# A minibinder against a bacterial ABC transporter ATPase component

The target is the ATPase component of a bacterial ABC transporter, possibly just one domain of it: MGGYHDARGQQAQSLATKQSKVKSEADVAVTKAETVKRGSNKLSYNLQRELEGLPQRLEELEASLESLQAQVADASFFSQPHDHTQKVLADMAQAEQALEEAFERWEYLEALKNGA

The starting design is a 76-residue helical minibinder: SARRARMFEAMLRNPNAYIRYAQRVTMKAKSEELREAARRLYRILKAFRDDPEILELYRDEILDLMEKVMELAAQE

In silico complex, binder last:
Amino acid sequence: MGGYHDARGQQAQSLATKQSKVKSEADVAVTKAETVKRGSNKLSYNLQRELEGLPQRLEELEASLESLQAQVADASFFSQPHDHTQKVLADMAQAEQALEEAFERWEYLEALKNGA
Amino acid sequence: SARRARMFEAMLRNPNAYIRYAQRVTMKAKSEELREAARRLYRILKAFRDDPEILELYRDEILDLMEKVMELAAQE
Repeated sequence: MGGYHDARGQQAQSLATKQSKVKSEADVAVTKAETVKRGSNKLSYNLQRELEGLPQRLEELEASLESLQAQVADASFFSQPHDHTQKVLADMAQAEQALEEAFERWEYLEALKNGA
Repeated sequence: SARRARMFEAMLRNPNAYIRYAQRVTMKAKSEELREAARRLYRILKAFRDDPEILELYRDEILDLMEKVMELAAQE
């Protein structure tokens, strides 16, 4: 599926408009994340426990993602039953999303703890 | 330069690998300068990993961040 970037046939004019709008949204997203830096120097008990657990959770998610990626990279992967290949691909997408969410949560809690 | 162009093309072929790299550096960085560079790189790539045209608009910043991250990480 990687060869179908822009397969939808976007117009050249639409491309220029899309680039300007999306770049503006990216700058907003980066700025919003930076404002978290002004958080409290002290975490509640529950937040501190969550923060302490996130590194291990991230390691587990990374290991799971690596295992799933290795399965997909195997030369015989797409020879396996469709139900299995579909589950592995779905699990991989879910692991990638969970990894990004856990990392951003860790980053938010670390910023809150350190207060800037 | 040809090195920077090759580096950017490698990123375009697999942006997720660079997102994961930036994530790992952000978590392990000992200096705030390294952490901030890696965090910015992570956010730009995550926001636009499916939009190579947009990544091209950020080309110089992405390359500067990638070089800064690699240089600072090697010093730790």

The site lies on two helical stretches of the target. One supplies P55, L58, E59, E62, L65 and Q69, the other E96, L99, E100, F103, E104, W106 and E107, so hydrophobic side chains sit among glutamates. The binder faces them mainly with helices 2 and 3 and the loop after helix 3. All structures here are computed rather than measured, and every binding effect is a prediction drawn from them.

## Helix 3 and the adjoining loop

We begin with A17P + Y42R. Binder A17, in helix 2, has no steady partner, while Y42, in helix 3, lies against target F103 and E104 and hydrogen-bonds to E104. After A17P + Y42R, the binder is predicted to hold the target more tightly than the starting design does. R42 stays on F103 and forms a salt bridge with E104, P17 makes no steady contact, and binder R20 gains target L99. Arginine plausibly suits an aromatic ring bordered by acid, though the credit cannot be split between the replacements. Both are carried forward.

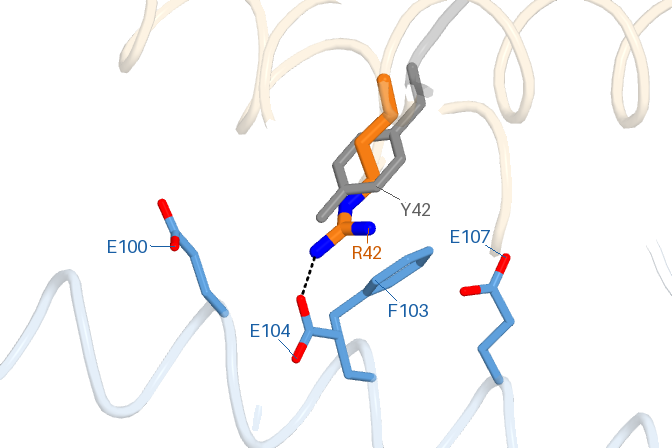
Y42R beside target E100, F103, E104 and E107, with the old side chain gray, the new one orange and target residues blue. Throughout, dashed lines are the polar contacts of just the one model drawn; the text counts only contacts that most of the models share.

R42K exchanges that arginine, on target F103 and E104, for lysine. Under R42K, the predicted affinity moves downward. Lysine still touches F103 but pairs with E107, and binder N16 loses its hydrogen bond to target E96. Positive charge alone apparently does not reproduce arginine's fit in this pose, and R42 stays.

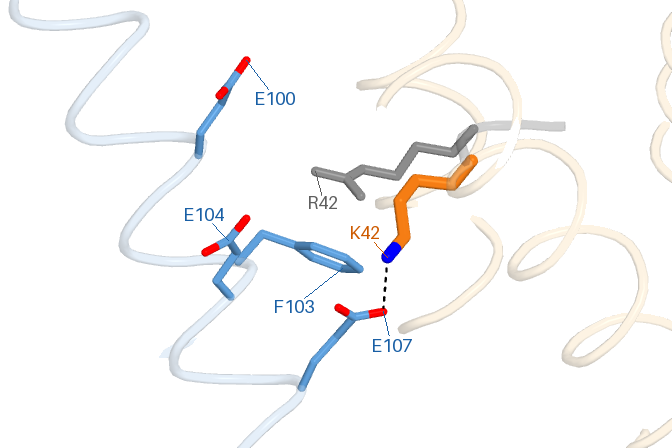
R42K with target E100, F103, E104 and E107.

R49K makes the same exchange in the binder's loop, where R49 bridges to target E100. With R49K in place, modelled binding falls. The pose shifts and K49 pairs with target E96, which binder N16 and R20 both give up. The shorter lysine may be unable to hold the original register, so R49 is kept.

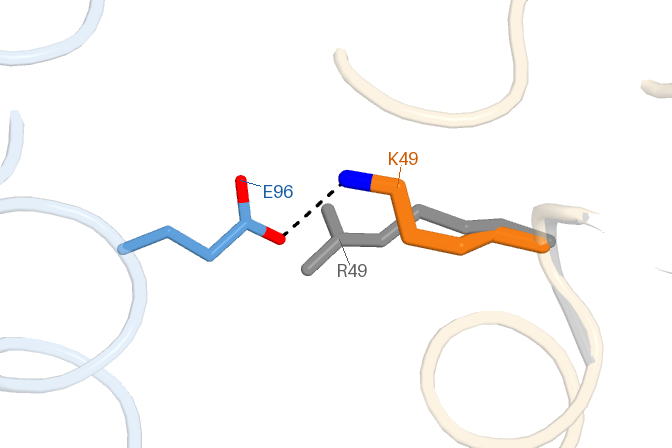
R49K near target E96, with the old binder laid onto the new pose.

R39Y + F48L alters two helix 3 residues: R39 rests on target E107, and F48 on target A26, outside the main site. So, this variant versus the running best: the variant is predicted to bind more weakly. In a shifted pose, Y39 touches F103 and E107, while L48 has no steady partner. Either the lost charge near E107 or the smaller side chain at 48 could be responsible, and neither replacement is kept.

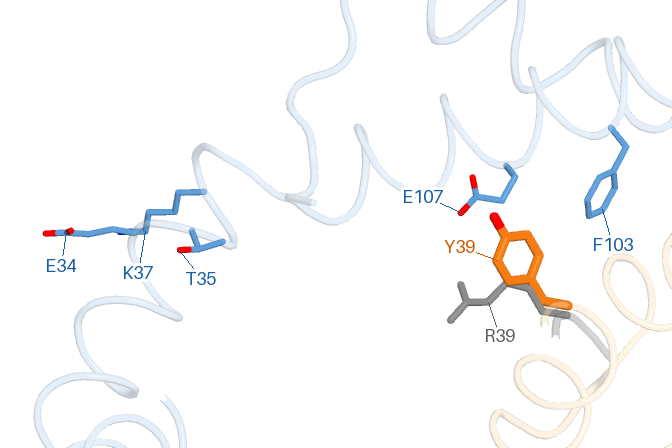
R39Y with target F103 and E107, plus E34, T35 and K37.

## Helix 4

In L57Q + V69I, binder L57 starts out against target K23, and V69 has no steady target contact. Computed affinity after L57Q + V69I stands above that of the running best. The pose shifts, but neither new side chain holds the target steadily, so the contacts do not explain the gain. Both replacements join the running best.

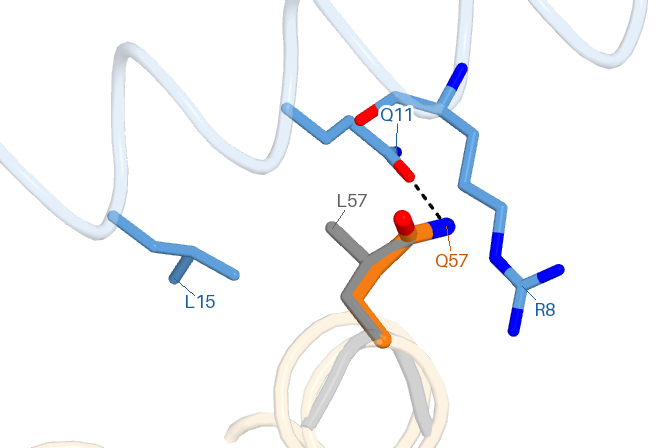
L57Q near target R8, Q11 and L15, with the old binder laid onto the new pose.

## Helix 2 and its neighbors around target F103

M27R replaces a helix 2 methionine that nestles among target P55, L58, F103 and W106. After M27R, the binder is expected to hold on more tightly than the running best does. R27 keeps L58, F103 and W106 and adds salt bridges to E59 and E62. As the pose adjusts, binder R24 and K28 also pair with E59. The likely reason is that arginine's aliphatic stem does much of methionine's job while its charged tip reaches the acidic rim. This variant becomes the running best.

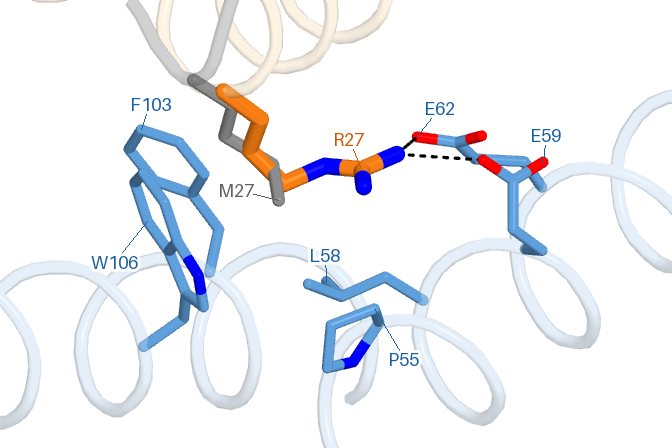
M27R among target P55, L58, E59, E62, F103 and W106.

R27Y + R49I removes that arginine, with its hydrophobic contacts and bridges to target E59 and E62, together with the loop arginine that pairs with target E100. Under this pair, the predicted affinity moves downward. Y27 covers the patch broadly and hydrogen-bonds to E62, but I49 finds no steady partner, and binder R24 loses E59 as the pose shifts. Broader packing seems not to repay the lost charge pairs, though the two effects are entangled. The variant is dropped.

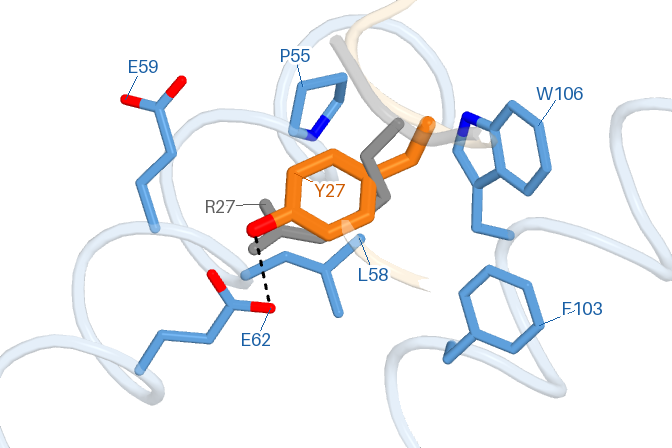
R27Y among target P55, L58, E59, E62, F103 and W106, with the old binder laid onto the new pose.

Q23R + R42Y changes two binder residues that touch target F103, Q23 from helix 2 and R42, which also bridges to E104, from helix 3. With both in place, modelled binding falls steeply. R23 reaches target E96 and L99 as well as F103, and Y42 returns to a hydrogen bond with E104. The pose shifts, and binder N16 and R20 let go of E96 and L99 respectively. R23 may be displacing its own neighbors, but its effect cannot be separated from that of Y42. Neither is kept.

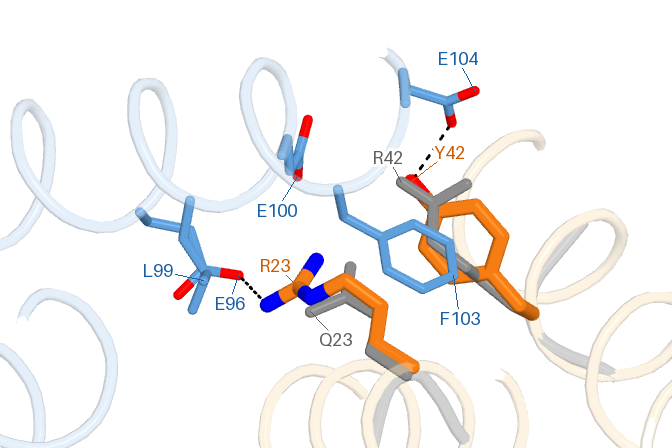
Q23R + R42Y with target E96, L99, E100, F103 and E104, the old binder laid onto the new pose.

Q23M + R27M puts methionine in place of binder Q23, on target F103, and R27, which spans the hydrophobic patch and its acidic rim. So, this variant versus the running best: the variant binds far more weakly in the model. M23 touches target E62, L99 and F103, and M27 regains P55. However, the salt bridges from position 27 vanish, as do those from binder R24 and K28 to E59. This fits the idea that the rim favors charge, although M23 may contribute to the loss. The running best is unchanged.

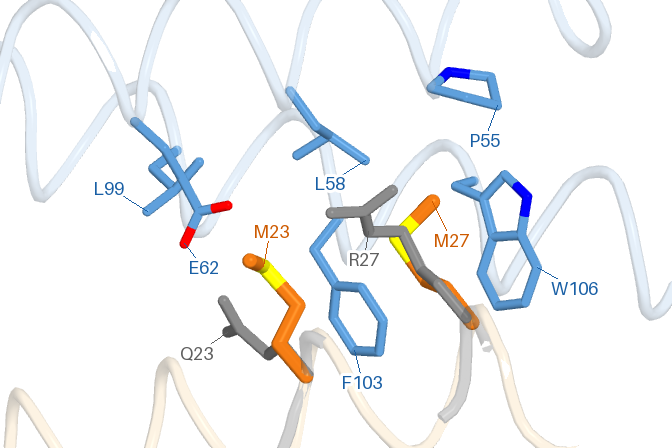
Q23M + R27M with target P55, L58, E62, L99, F103 and W106, the old binder laid onto the new pose.

## The acidic stretch from target E96 to E107

R49H again alters the loop residue that bridges to target E100. Predicted affinity after R49H stands far below that of the running best. H49 makes no steady contact, and although binder K46 picks up a bridge to E100, N16 loses target E96. Histidine is shorter and mostly neutral, so it probably cannot stand in for arginine, which stays.

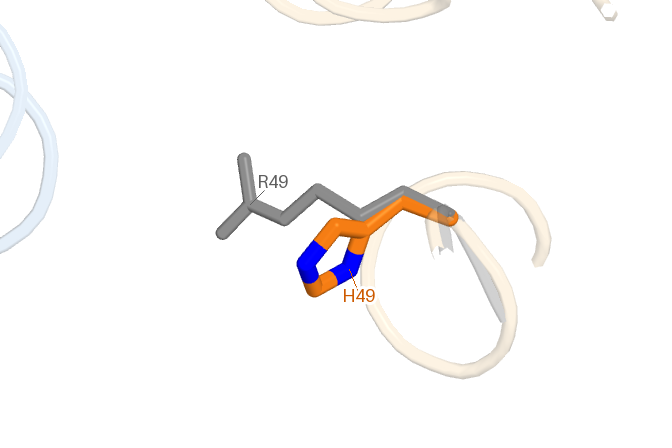
R49H with the old binder laid onto the new pose and no target residue close enough to draw.

R42E reverses the charge of the binder residue lying on target F103 and E104. After R42E, the binder is predicted to hold on about as tightly as the running best does. It does so in a different pose, where E42 has no steady partner. This says little about tolerance for glutamate in the original arrangement, but it cautions against calling R42 indispensable. The replacement is not adopted.

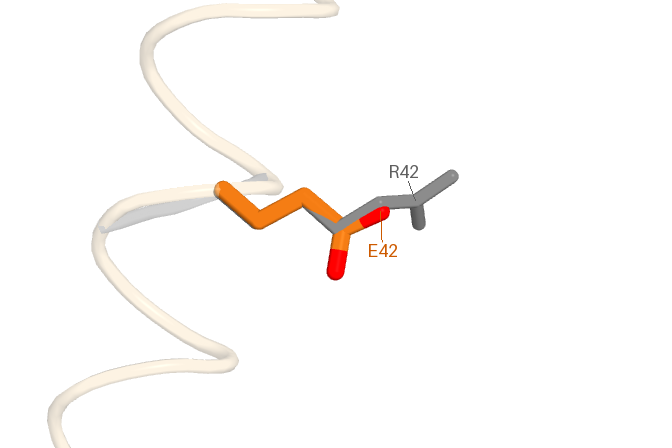
R42E with the old binder laid onto the new pose and no target residue near enough to show.

R39K + R42W replaces the helix 3 arginines that bridge to target E107 and E104 respectively. Under this pair, the computed affinity moves sharply downward. K39 keeps the E107 bridge, while W42 lies on F103 and E104 with no charge to offer. The pose shifts, and binder N16 and R24 lose target E96 and E59. The bulky, neutral indole is a plausible cause, but it is not tested alone. Both arginines remain.

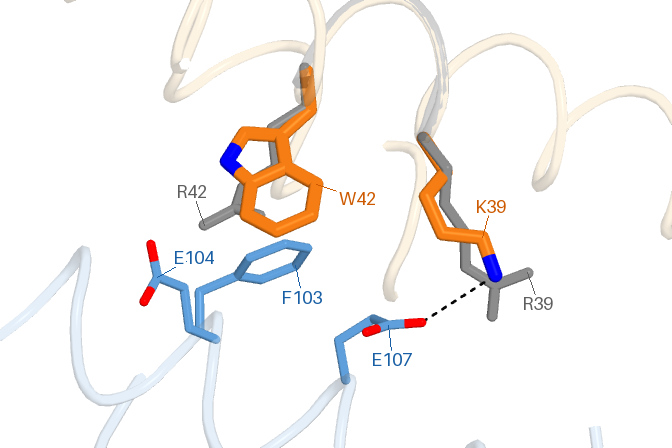
R39K + R42W with target F103, E104 and E107, the old binder laid onto the new pose.

## Around target F103 and its acidic borders

R27M + R42Y restores the starting residues at two binder positions, where arginines touch target F103 and bridge to E59 and E62 on one side and E104 on the other. With these in place, predicted binding falls a long way. M27 and Y42 both still contact F103, and Y42 hydrogen-bonds to E104, but the arginines' salt bridges are gone. Binder R24 and K28 also release E59 in the shifted pose. Covering the ring seems less effective without pairing the surrounding acids, and the variant is set aside.

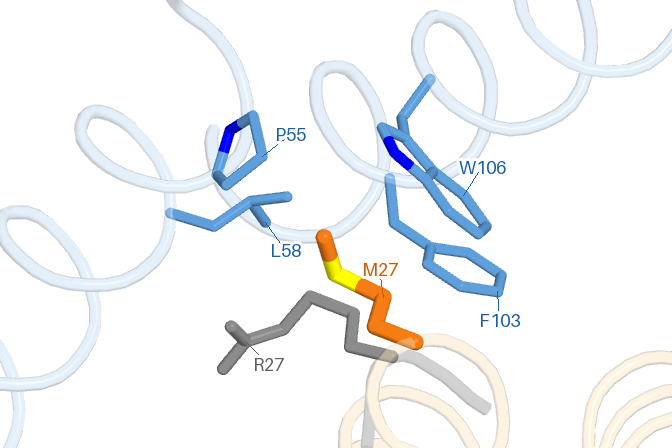
R27M with target P55, L58, F103 and W106, the old binder laid onto the new pose.

K46L replaces a helix 3 lysine that lies along target E100 and bridges to E104. So, the K46L variant versus the running best: the variant is expected to bind more weakly. The binder adopts a different pose, with L46 making no steady contact. Leucine offers these carboxylates no charge partner, which may be why the arrangement changes. K46 is retained.

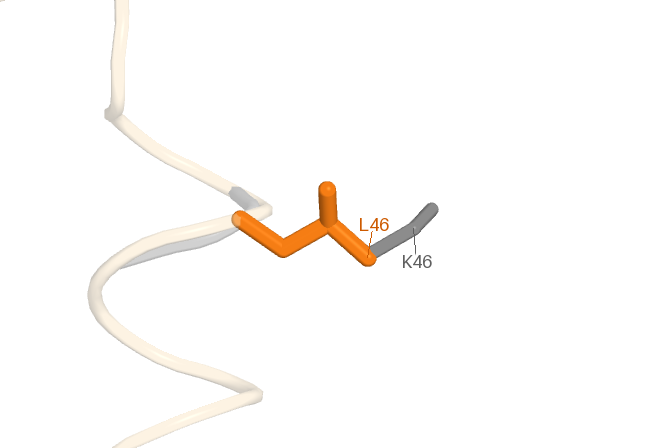
K46L with the old binder laid onto the new pose and no target residue within drawing distance.

R49N puts a short, neutral amide where the loop arginine pairs with target E100. Modelled affinity after R49N stands well below that of the running best. N49 has no steady partner and the pose shifts. As with histidine, binder K46 bridges to E100 while N16 loses target E96. Taken with the other replacements at 49, this suggests that both reach and charge matter, and R49 stays.

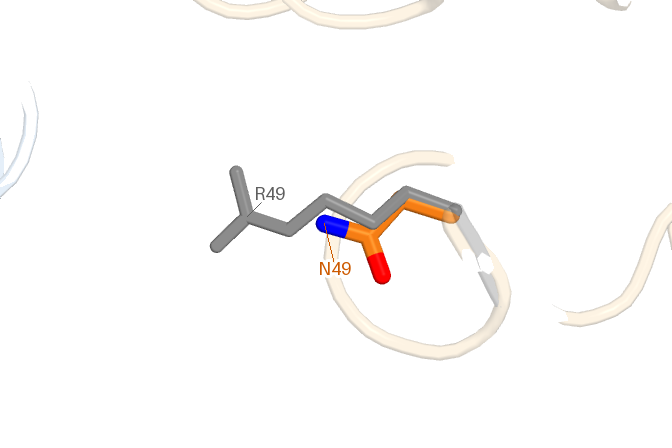
R49N with the old binder laid onto the new pose and no target residue close enough to draw.

## Along helix 2

P17T + R24K changes binder P17, which has no steady partner, and R24, which bridges to target E59 and E62. After this pair, the binder is predicted to hold on far more loosely than the running best does. The pose is different: T17 now meets target E62 and F103, and K24 only grazes E100. Losing either the proline's backbone constraint or the arginine's bridges could upset the register. Neither replacement is kept.

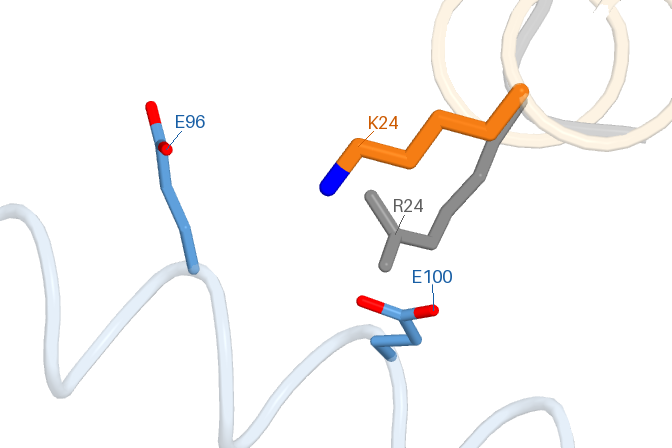
R24K near target E96 and E100, with the old binder laid onto the new pose.

N16G + T26G strips the side chains from binder N16, on target E96, and T26, on target F103. Under these replacements, the predicted affinity moves sharply downward. The model cannot place this variant with confidence, so no new contacts can be read. Glycine removes packing surface and tends to destabilize helices, and either effect might be at work. The variant is dropped.

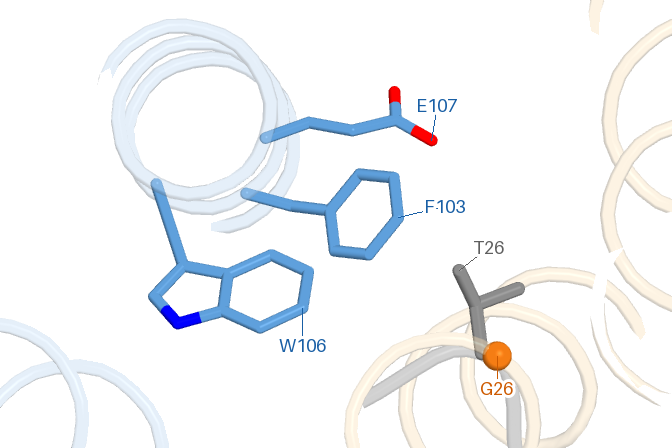
T26G near target F103, W106 and E107, with the variant laid onto the earlier design's pose.

## What this target wants from a binder

The best design overall carries A17P + M27R + Y42R + L57Q + V69I: SARRARMFEAMLRNPNPYIRYAQRVTRKAKSEELREAARRLRRILKAFRDDPEILEQYRDEILDLMEKIMELAAQE

It is predicted to bind far better than the starting design, and its modelled interface is confident.

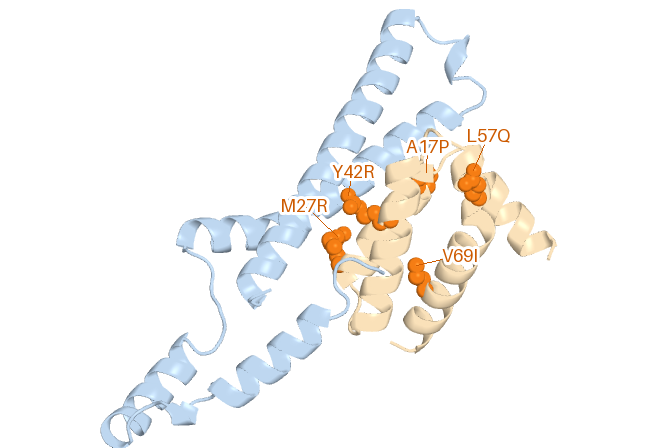
The whole final complex, target pale blue and binder pale orange, with side chains that differ from the start as orange spheres.

The predictions favor long, positively charged side chains that cover the target's hydrophobic patch and reach the glutamates around it. Binder R27 is the clearest case, lying on target L58, F103 and W106 while bridging to E59 and E62, where binder R24 and K28 add support. Binder R20 similarly spans target L65, L99 and E96. The smaller, neutral Q23 and T26 of the binder sit on F103, and N16 on E96, though none is tested alone.

Along the target's other acidic border, the models favor binder R49 at E100, K46 at E100 and E104, R42 at F103 and E104, and R39 at E107. Arginine does better than lysine at both 42 and 49, although glutamate at 42 draws level in another pose. Binder P17, Q57 and I69 come with predicted gains but have no demonstrated role at the interface.

The predictions argue against shortening or neutralizing position 49, putting leucine at 46, and placing glycines at 16 and 26 together. They also disfavor the variants that trade R27 or R42 for methionine or an aromatic residue, though each of those carries another replacement. On this surface, the models favor hydrophobic contact that comes with a charge partner for the neighboring glutamate.